Biochemist: The target is an AsnC family transcriptional regulator from Gammaproteobacteria.

Target sequence: MSGVSAVVLIKAETGLVNELAQQLARLPGVTEVFSVAGRYDLVALVRVRENEDLAEVISHQIRKLEGVIGTETLIAFRVYTKEQLAAVVDVD

Starting minibinder: SDSEEERSTYIEFAKAILAYLLEEYKDDPELAELAQEALDAAEEIEEEPSEEAVERLFALLVELAEELEGGVPPDDTLVAILRILARRIREAS

Modelled complex:
């Protein structure tokens, strides 16, 4: 039922972006890698089974790759919808 | 199905960005409202897929990208990934 989905934003050294993208794509749990513009150079889409901290472990493995200058990891936490909150409130 | 599973995966990635936007841009009520509406649409699709909800999510992600692109400074990284995710969600639907 569950897994952890994360979007990892990666800033890379000039000249290493393409090689870094290929290395990222080989990491377990990395499903796609995009070359982007702006503050970051690459975006990695990561999905792992619900073992604690697998997304965080992947982020640490990413940071050790040559050419990684910085990363930011976005993880969807459980977010209750209005429907889910209404059901919880109705439990008296 | 492979298509429904693929859509669900891209929606989860979109929700990660939407949660970030709600927190990072909490002092921008227009952007925060769009992000909340997109999150609501994403969760509606996860509960009961419909073409209407998918098209609404697509439009909201595109509008968010446009708002971020027009910002000062523009957030080009988020613009790019929001547009990619919007297309992937619609294509998988």

Structural biologist: All the structures and binding effects here are computed predictions, not measurements.

Biochemist: What does L39D/T77L/R88Y do to the binder?

Structural biologist: Leu39 rests on the target's Val79, Thr77 hydrogen-bonds to the target backbone at Ala37, Arg39 and Tyr40, and Arg88 forms a salt bridge with target Glu32. Predicted binding is much weaker, and no reliable bound arrangement emerges. Losing the threonine hydroxyl or the arginine charge could matter, but the three substitutions cannot be separated.

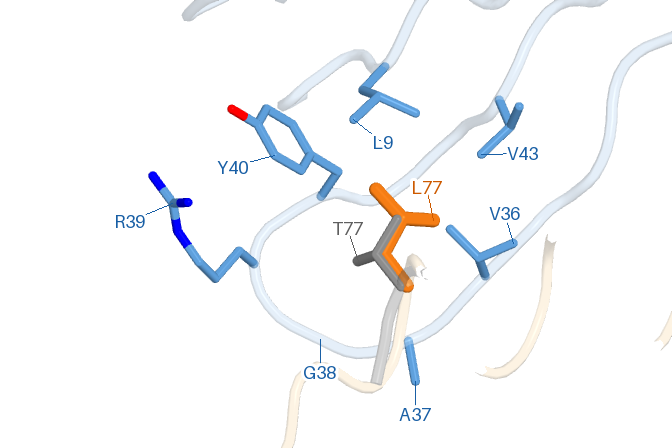
T77L is overlaid on the parent's pose near target Ala37, Arg39 and Tyr40, with the old side chain gray, the new one orange and target residues blue. These views use one predicted model apiece and draw its polar contacts as dashes; the description keeps to bonds found in a majority of the models.

Biochemist: And A19Q/D76E?

Structural biologist: Ala19 in helix 1 has no stable target contact, and Asp76 in helix 4 only grazes the target's Ala37 and Gly38. The predicted effect is strongly negative. The binder's placement becomes uncertain, which those sparse contacts do not explain.

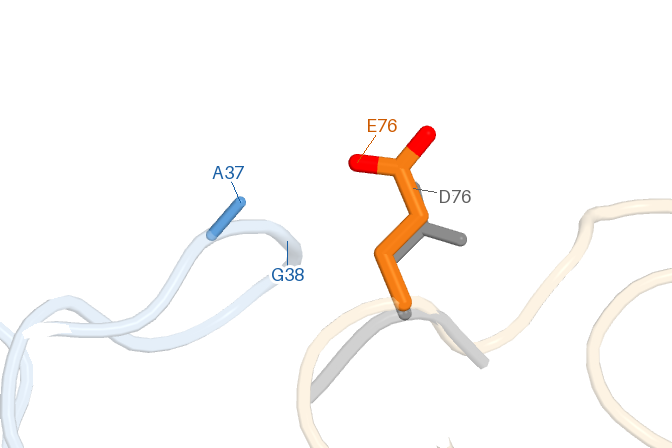
D76E is overlaid on the parent's pose beside target Ala37 and Gly38.

Biochemist: What about E43N, in helix 2?

Structural biologist: Glu43 lies against the target's Thr81. Predicted binding is essentially unchanged, so the starting design remains the parent, the one each variant is built on and compared with. Asn43 keeps no lasting contact, suggesting that this interaction is dispensable.

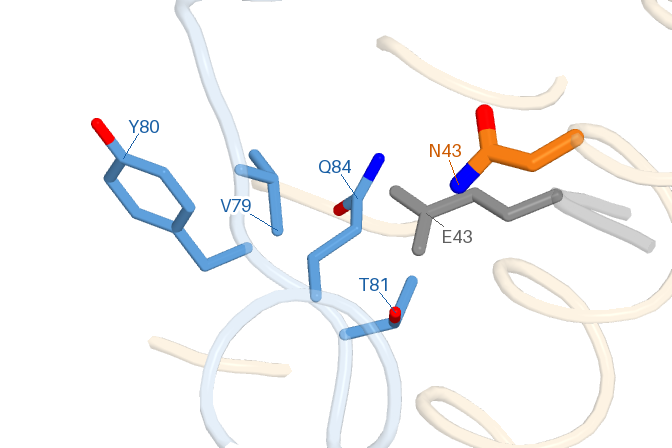
E43N is shown near target Val79, Tyr80, Thr81 and Gln84.

Biochemist: How does F13M fare?

Structural biologist: Phe13, in helix 1, covers the target's strand residues Ser5, Ala6, Val7, Leu45 and Val46. The substitution is expected to hurt badly, and the model cannot place the binder with confidence. In this parent, a flexible methionine may not hold the patch as a rigid ring does.

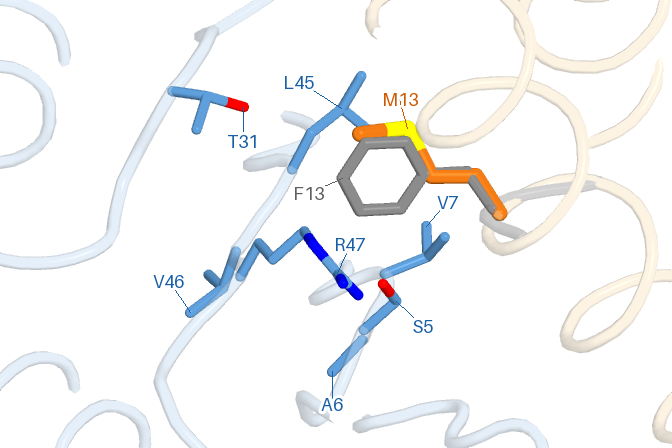
F13M is overlaid on the parent's pose near target Ser5, Val7 and Leu45.

Biochemist: What happens with F13S/D76E/L78M?

Structural biologist: Besides Phe13 and the lightly engaged Asp76, this replaces Leu78, which has no regular contact with the target. Predicted binding is far weaker, with no dependable pose. A small polar serine would probably leave the hydrophobic patch uncovered, though its share of the loss is unknown.

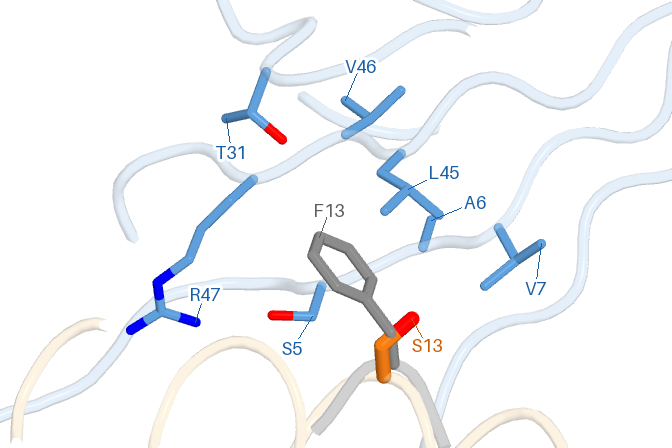
F13S is overlaid on the parent's pose near target Ala6, Val7 and Leu45.

Biochemist: And F13M/L22A/E43Q?

Structural biologist: Leu22 in helix 1 does not engage the target, while Phe13 sits on the strands and Glu43 on target Thr81. The predicted effect is sharply negative, and the complex is poorly defined. Since F13M does this alone, we learn little about the other two.

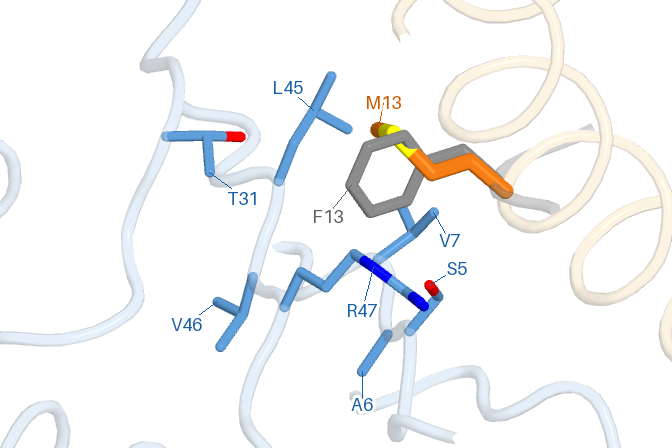
F13M is overlaid on the parent's pose by target Val7, Leu45 and Val46.

Biochemist: What does E12D/F13V/E43D give?

Structural biologist: Glu12 hydrogen-bonds to the target's Ser5 and pairs with its Arg47, right beside Phe13's patch, and Glu43 meets Thr81. This variant is expected to hurt greatly, leaving no trustworthy pose. All three side chains shrink, so they may no longer reach their partners.

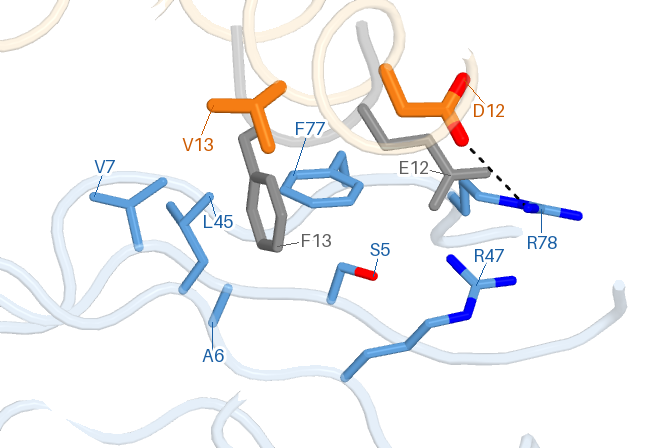
F13V and E12D are shown with target Ser5, Val7, Leu45 and Arg47.

Biochemist: How about E46L?

Structural biologist: Glu46, in helix 2, makes no persistent target contact. Predicted binding is much weaker. Leu46 makes none either, yet the binder docks differently, and the contacts offer no explanation.

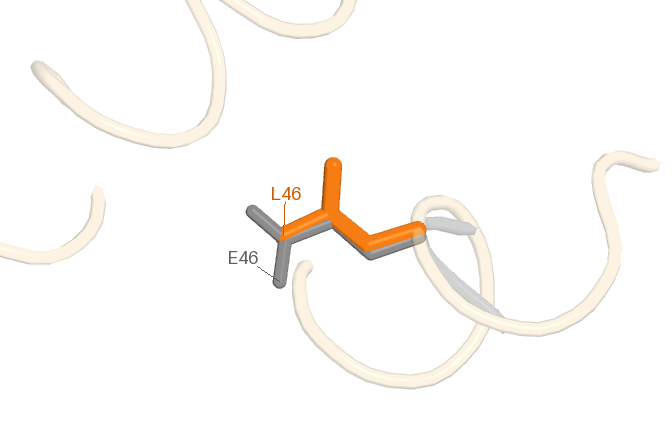
E46L is shown with the old binder overlaid on the new pose and no target residue close enough to draw.

Biochemist: What comes of F13V/E43Y/R88L?

Structural biologist: Along with Phe13 on the strands and Glu43 on target Thr81, this replaces Arg88 of helix 4, which pairs with target Glu32 and leans on Phe34. The predicted effect is heavily negative, with no settled binding mode. Valine offers less surface and leucine cannot form a salt bridge, so either could contribute.

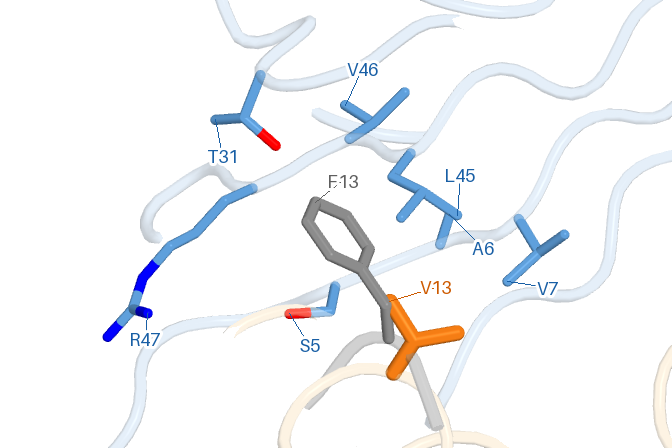
F13V is shown near target Ser5, Ala6, Val7 and Leu45.

Biochemist: And E12D/R88Q?

Structural biologist: Glu12 and Arg88 form salt bridges to the target's Arg47 and Glu32, respectively. The pair of substitutions is expected to hurt. Asp12 merely brushes target Ser5 and Ala76, and Gln88 has no steady partner. Aspartate keeps the charge but seems too short, while glutamine is neutral. Both bridges go at once, so their separate worth is unclear.

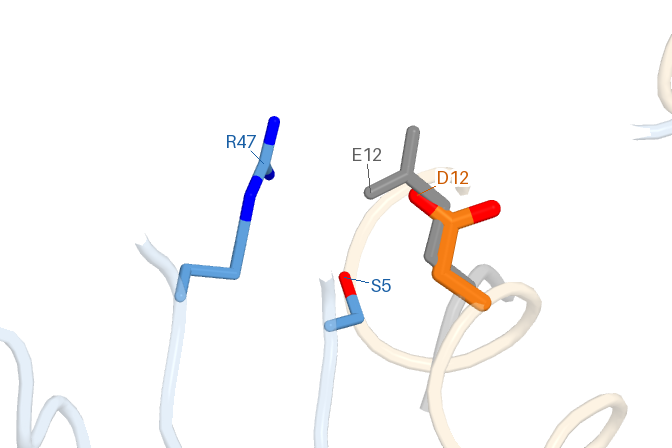
E12D is shown beside target Ser5 and Arg47.

Biochemist: What about Y20H/E43N?

Structural biologist: Tyr20 in helix 1 lies on the target's Leu74, and Glu43 on its Thr81. Predicted binding is stronger, and this variant becomes the parent. His20 still sits against Leu74, while Asn43 lets go of Thr81. E43N alone is neutral, which points to the histidine or to the pairing. A smaller, more polar ring may suit this spot, although the contacts do not show why.

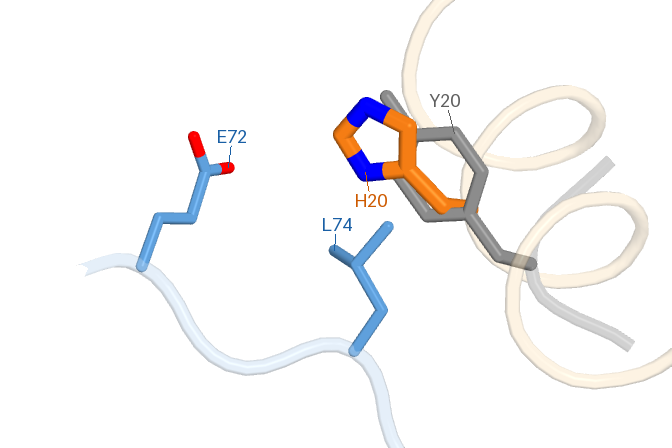
Y20H is shown beside target Glu72 and Leu74.

Biochemist: What does A19Q do on this parent?

Structural biologist: Here Ala19 nestles against the target's Phe77. The predicted effect is strongly negative, and the docking becomes unreliable. The longer glutamine may be hard to accommodate in this particular background.

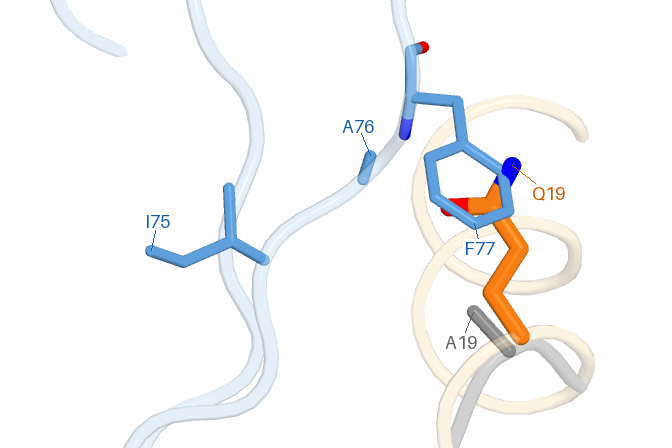
A19Q is overlaid on the parent's pose near target Ile75, Ala76 and Phe77.

Biochemist: And F13M/A59E?

Structural biologist: Phe13 still covers the same strand patch, and Ala59 in helix 3 has no consistent target contact. Predicted binding is far weaker, without a convincing pose. That resembles F13M on the starting design, though an effect of Glu59 cannot be excluded.

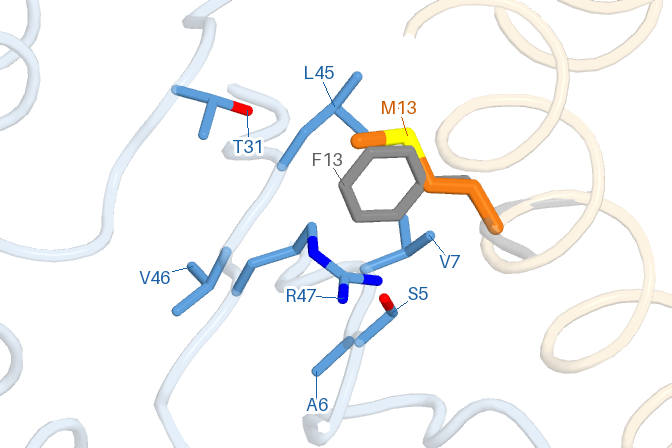
F13M is overlaid on the parent's pose next to target Ala6, Val7 and Leu45.

Biochemist: How does K15L fare?

Structural biologist: Lys15, in helix 1, rests on the target's Val79. The substitution is expected to help, and it is carried forward. Leu15 only skims target Ala76, so extra packing hardly explains it. Leucine favors helices and removes a charge near a nonpolar loop, either of which might contribute.

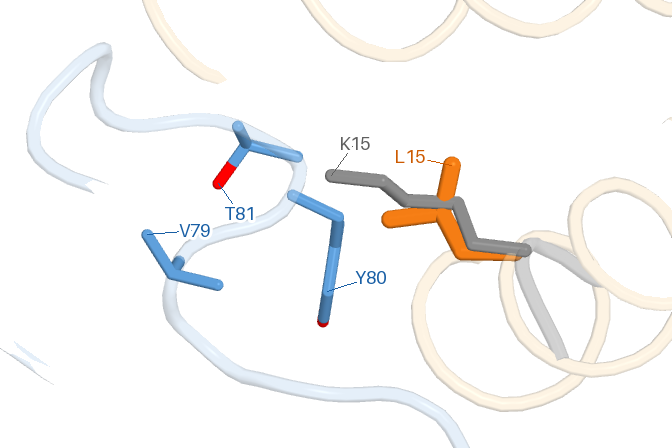
K15L is shown near target Val79, Tyr80 and Thr81.

Biochemist: What happens with L15V/I81T/L85P?

Structural biologist: Leu15 has that light contact with target Ala76. In helix 4, Ile81 presses on the target's Phe34 and Val43, and Leu85 grazes its Leu45. Predicted binding is much weaker, and no clear complex forms in the model. Proline probably disrupts the helix and threonine puts a hydroxyl on a hydrophobic surface, but neither is tested alone.

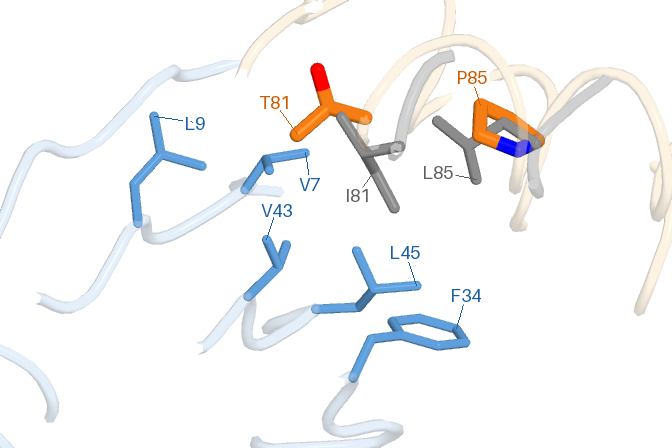
I81T and L85P are overlaid on the parent's pose near target Phe34, Val43 and Leu45.

Biochemist: And F13M/A19Q/D76E?

Structural biologist: In this parent, Phe13 covers its usual patch plus target Arg47, Ala19 has no stable partner, and Asp76 just reaches target Ala37 and Gly38. The predicted effect is positive, making this the new parent.

Met13 lies on the target's Ser5, Val7 and Leu45. Gln19 packs against its Ala76 and Phe77 and hydrogen-bonds to the Phe77 backbone, while Glu76 contacts Ala37 and bonds to the Gly38 backbone. Elsewhere, the binder's Ile17 reaches Val7, its Glu24 pairs with Arg39, and its Thr77 regains a backbone-to-backbone bond with Ala37. Its Tyr10 and Arg88 stop packing on Glu32 and Phe34, respectively.

All three substitutions appear in earlier variants with much weaker predicted binding. Perhaps methionine lets the binder settle so that the longer polar side chains reach the target backbone, or perhaps the inherited substitutions, such as K15L, make the difference.

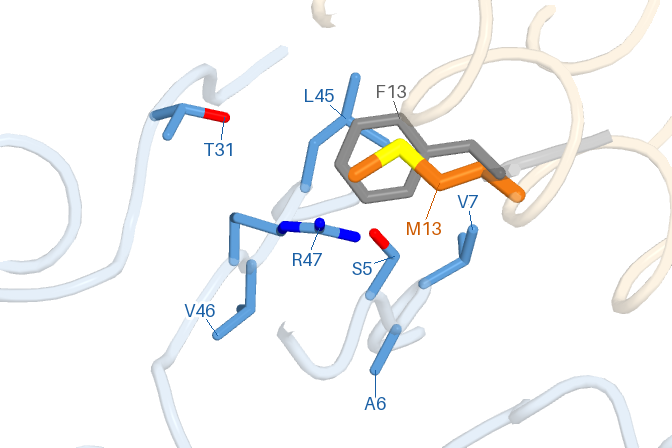
F13M is shown with target Ser5, Val7, Leu45 and Arg47.

Biochemist: What about E76I/T77S/R88Y?

Structural biologist: Glu76 and Thr77 hydrogen-bond to the target loop from Ala37 to Tyr40, with Thr77 also packing on Tyr40, and Arg88 pairs with target Glu32. This is expected to hurt severely, and the pose is uncertain. Isoleucine has no hydrogen-bonding side chain, serine lacks threonine's methyl group and tyrosine has no positive charge, so the losses may add up.

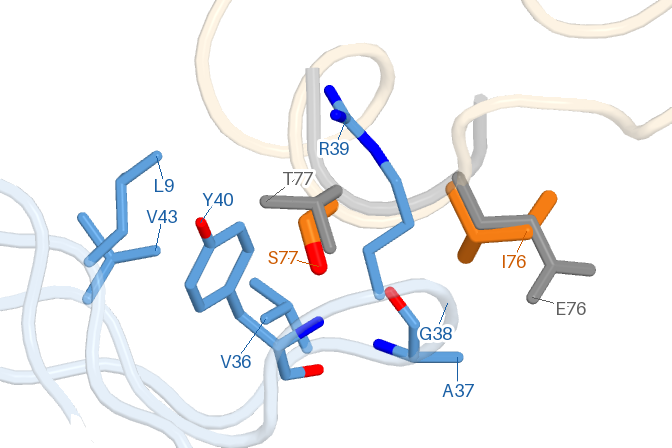
T77S and E76I are overlaid on the parent's pose by target Ala37, Gly38, Arg39 and Tyr40.

Biochemist: And E12A/E76F?

Structural biologist: Glu12 holds the target's Ser5 and Arg47, and Glu76 its Ala37 and Gly38. Predicted binding is weaker. Ala12 has only glancing contact with target Ser5 and Ala76, and Phe76 stays on Ala37 without the bond to Gly38. The binder's Thr9 now packs on and hydrogen-bonds to Arg47, but that apparently cannot replace the two carboxylates.

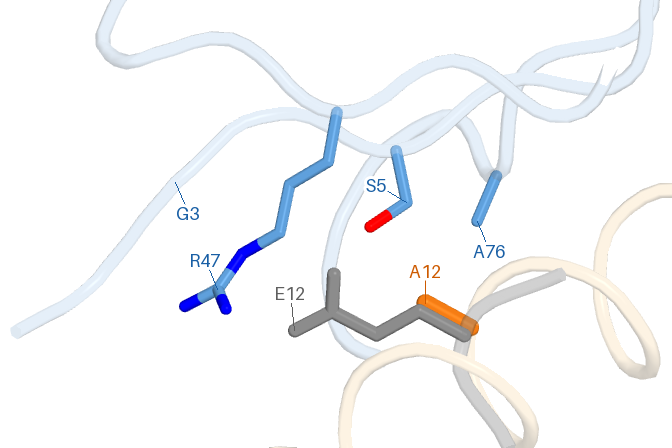
E12A is shown near target Gly3, Ser5, Arg47 and Ala76.

Biochemist: Which design is best overall?

Structural biologist: The one carrying F13M/K15L/A19Q/Y20H/E43N/D76E. Its predicted binding is far stronger than the starting design's, and its interface is modelled with confidence.

Final sequence: SDSEEERSTYIEMALAILQHLLEEYKDDPELAELAQEALDAANEIEEEPSEEAVERLFALLVELAEELEGGVPPDETLVAILRILARRIREAS

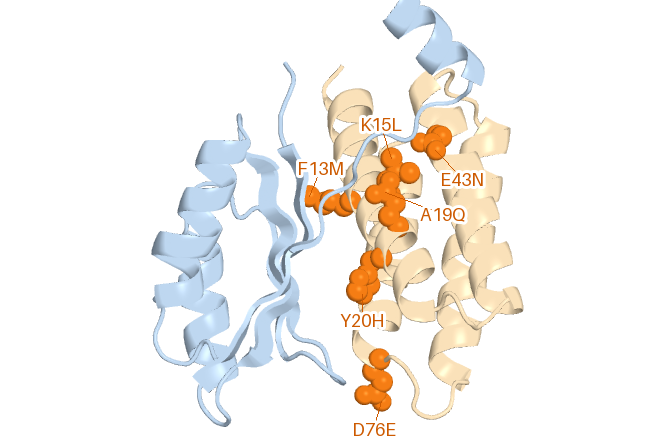
The whole final complex is shown with the target pale blue, the binder pale orange and side chains that differ from the start as orange spheres.

Biochemist: So what does this target want from a binder?

Structural biologist: The predictions favor a nonpolar face on helices 1 and 4, edged by polar groups. Binder position 13 needs a large hydrophobic side chain over target Val7 and Leu45: phenylalanine, or methionine in the company of Gln19 and Glu76 in the final background. The binder's Ala16, Ile17 and His20 cover target Val7 and Leu74 to Ala76, and its Ala80, Ile81 and Ile84 cover target Phe34, Val36 and Val43. Leucine is preferred to lysine at binder position 15, while the contact at 43 seems optional.

Around that face, the models favor long charged side chains, with binder Glu12 reaching target Arg47 and binder Arg88 reaching target Glu32, where the binder's Tyr10 also hydrogen-bonds. The binder's Glu24 and Asp75 pair with target Arg39, and its Gln19, Glu76 and Thr77 bond to the backbone of target loops.

The predictions argue against small residues at 13, shortening or neutralizing the salt-bridge partners at 12 and 88, replacing Thr77 and putting proline in helix 4, though that evidence comes from combined substitutions. They also disfavor leucine at 46, and Met13 or Gln19 introduced alone.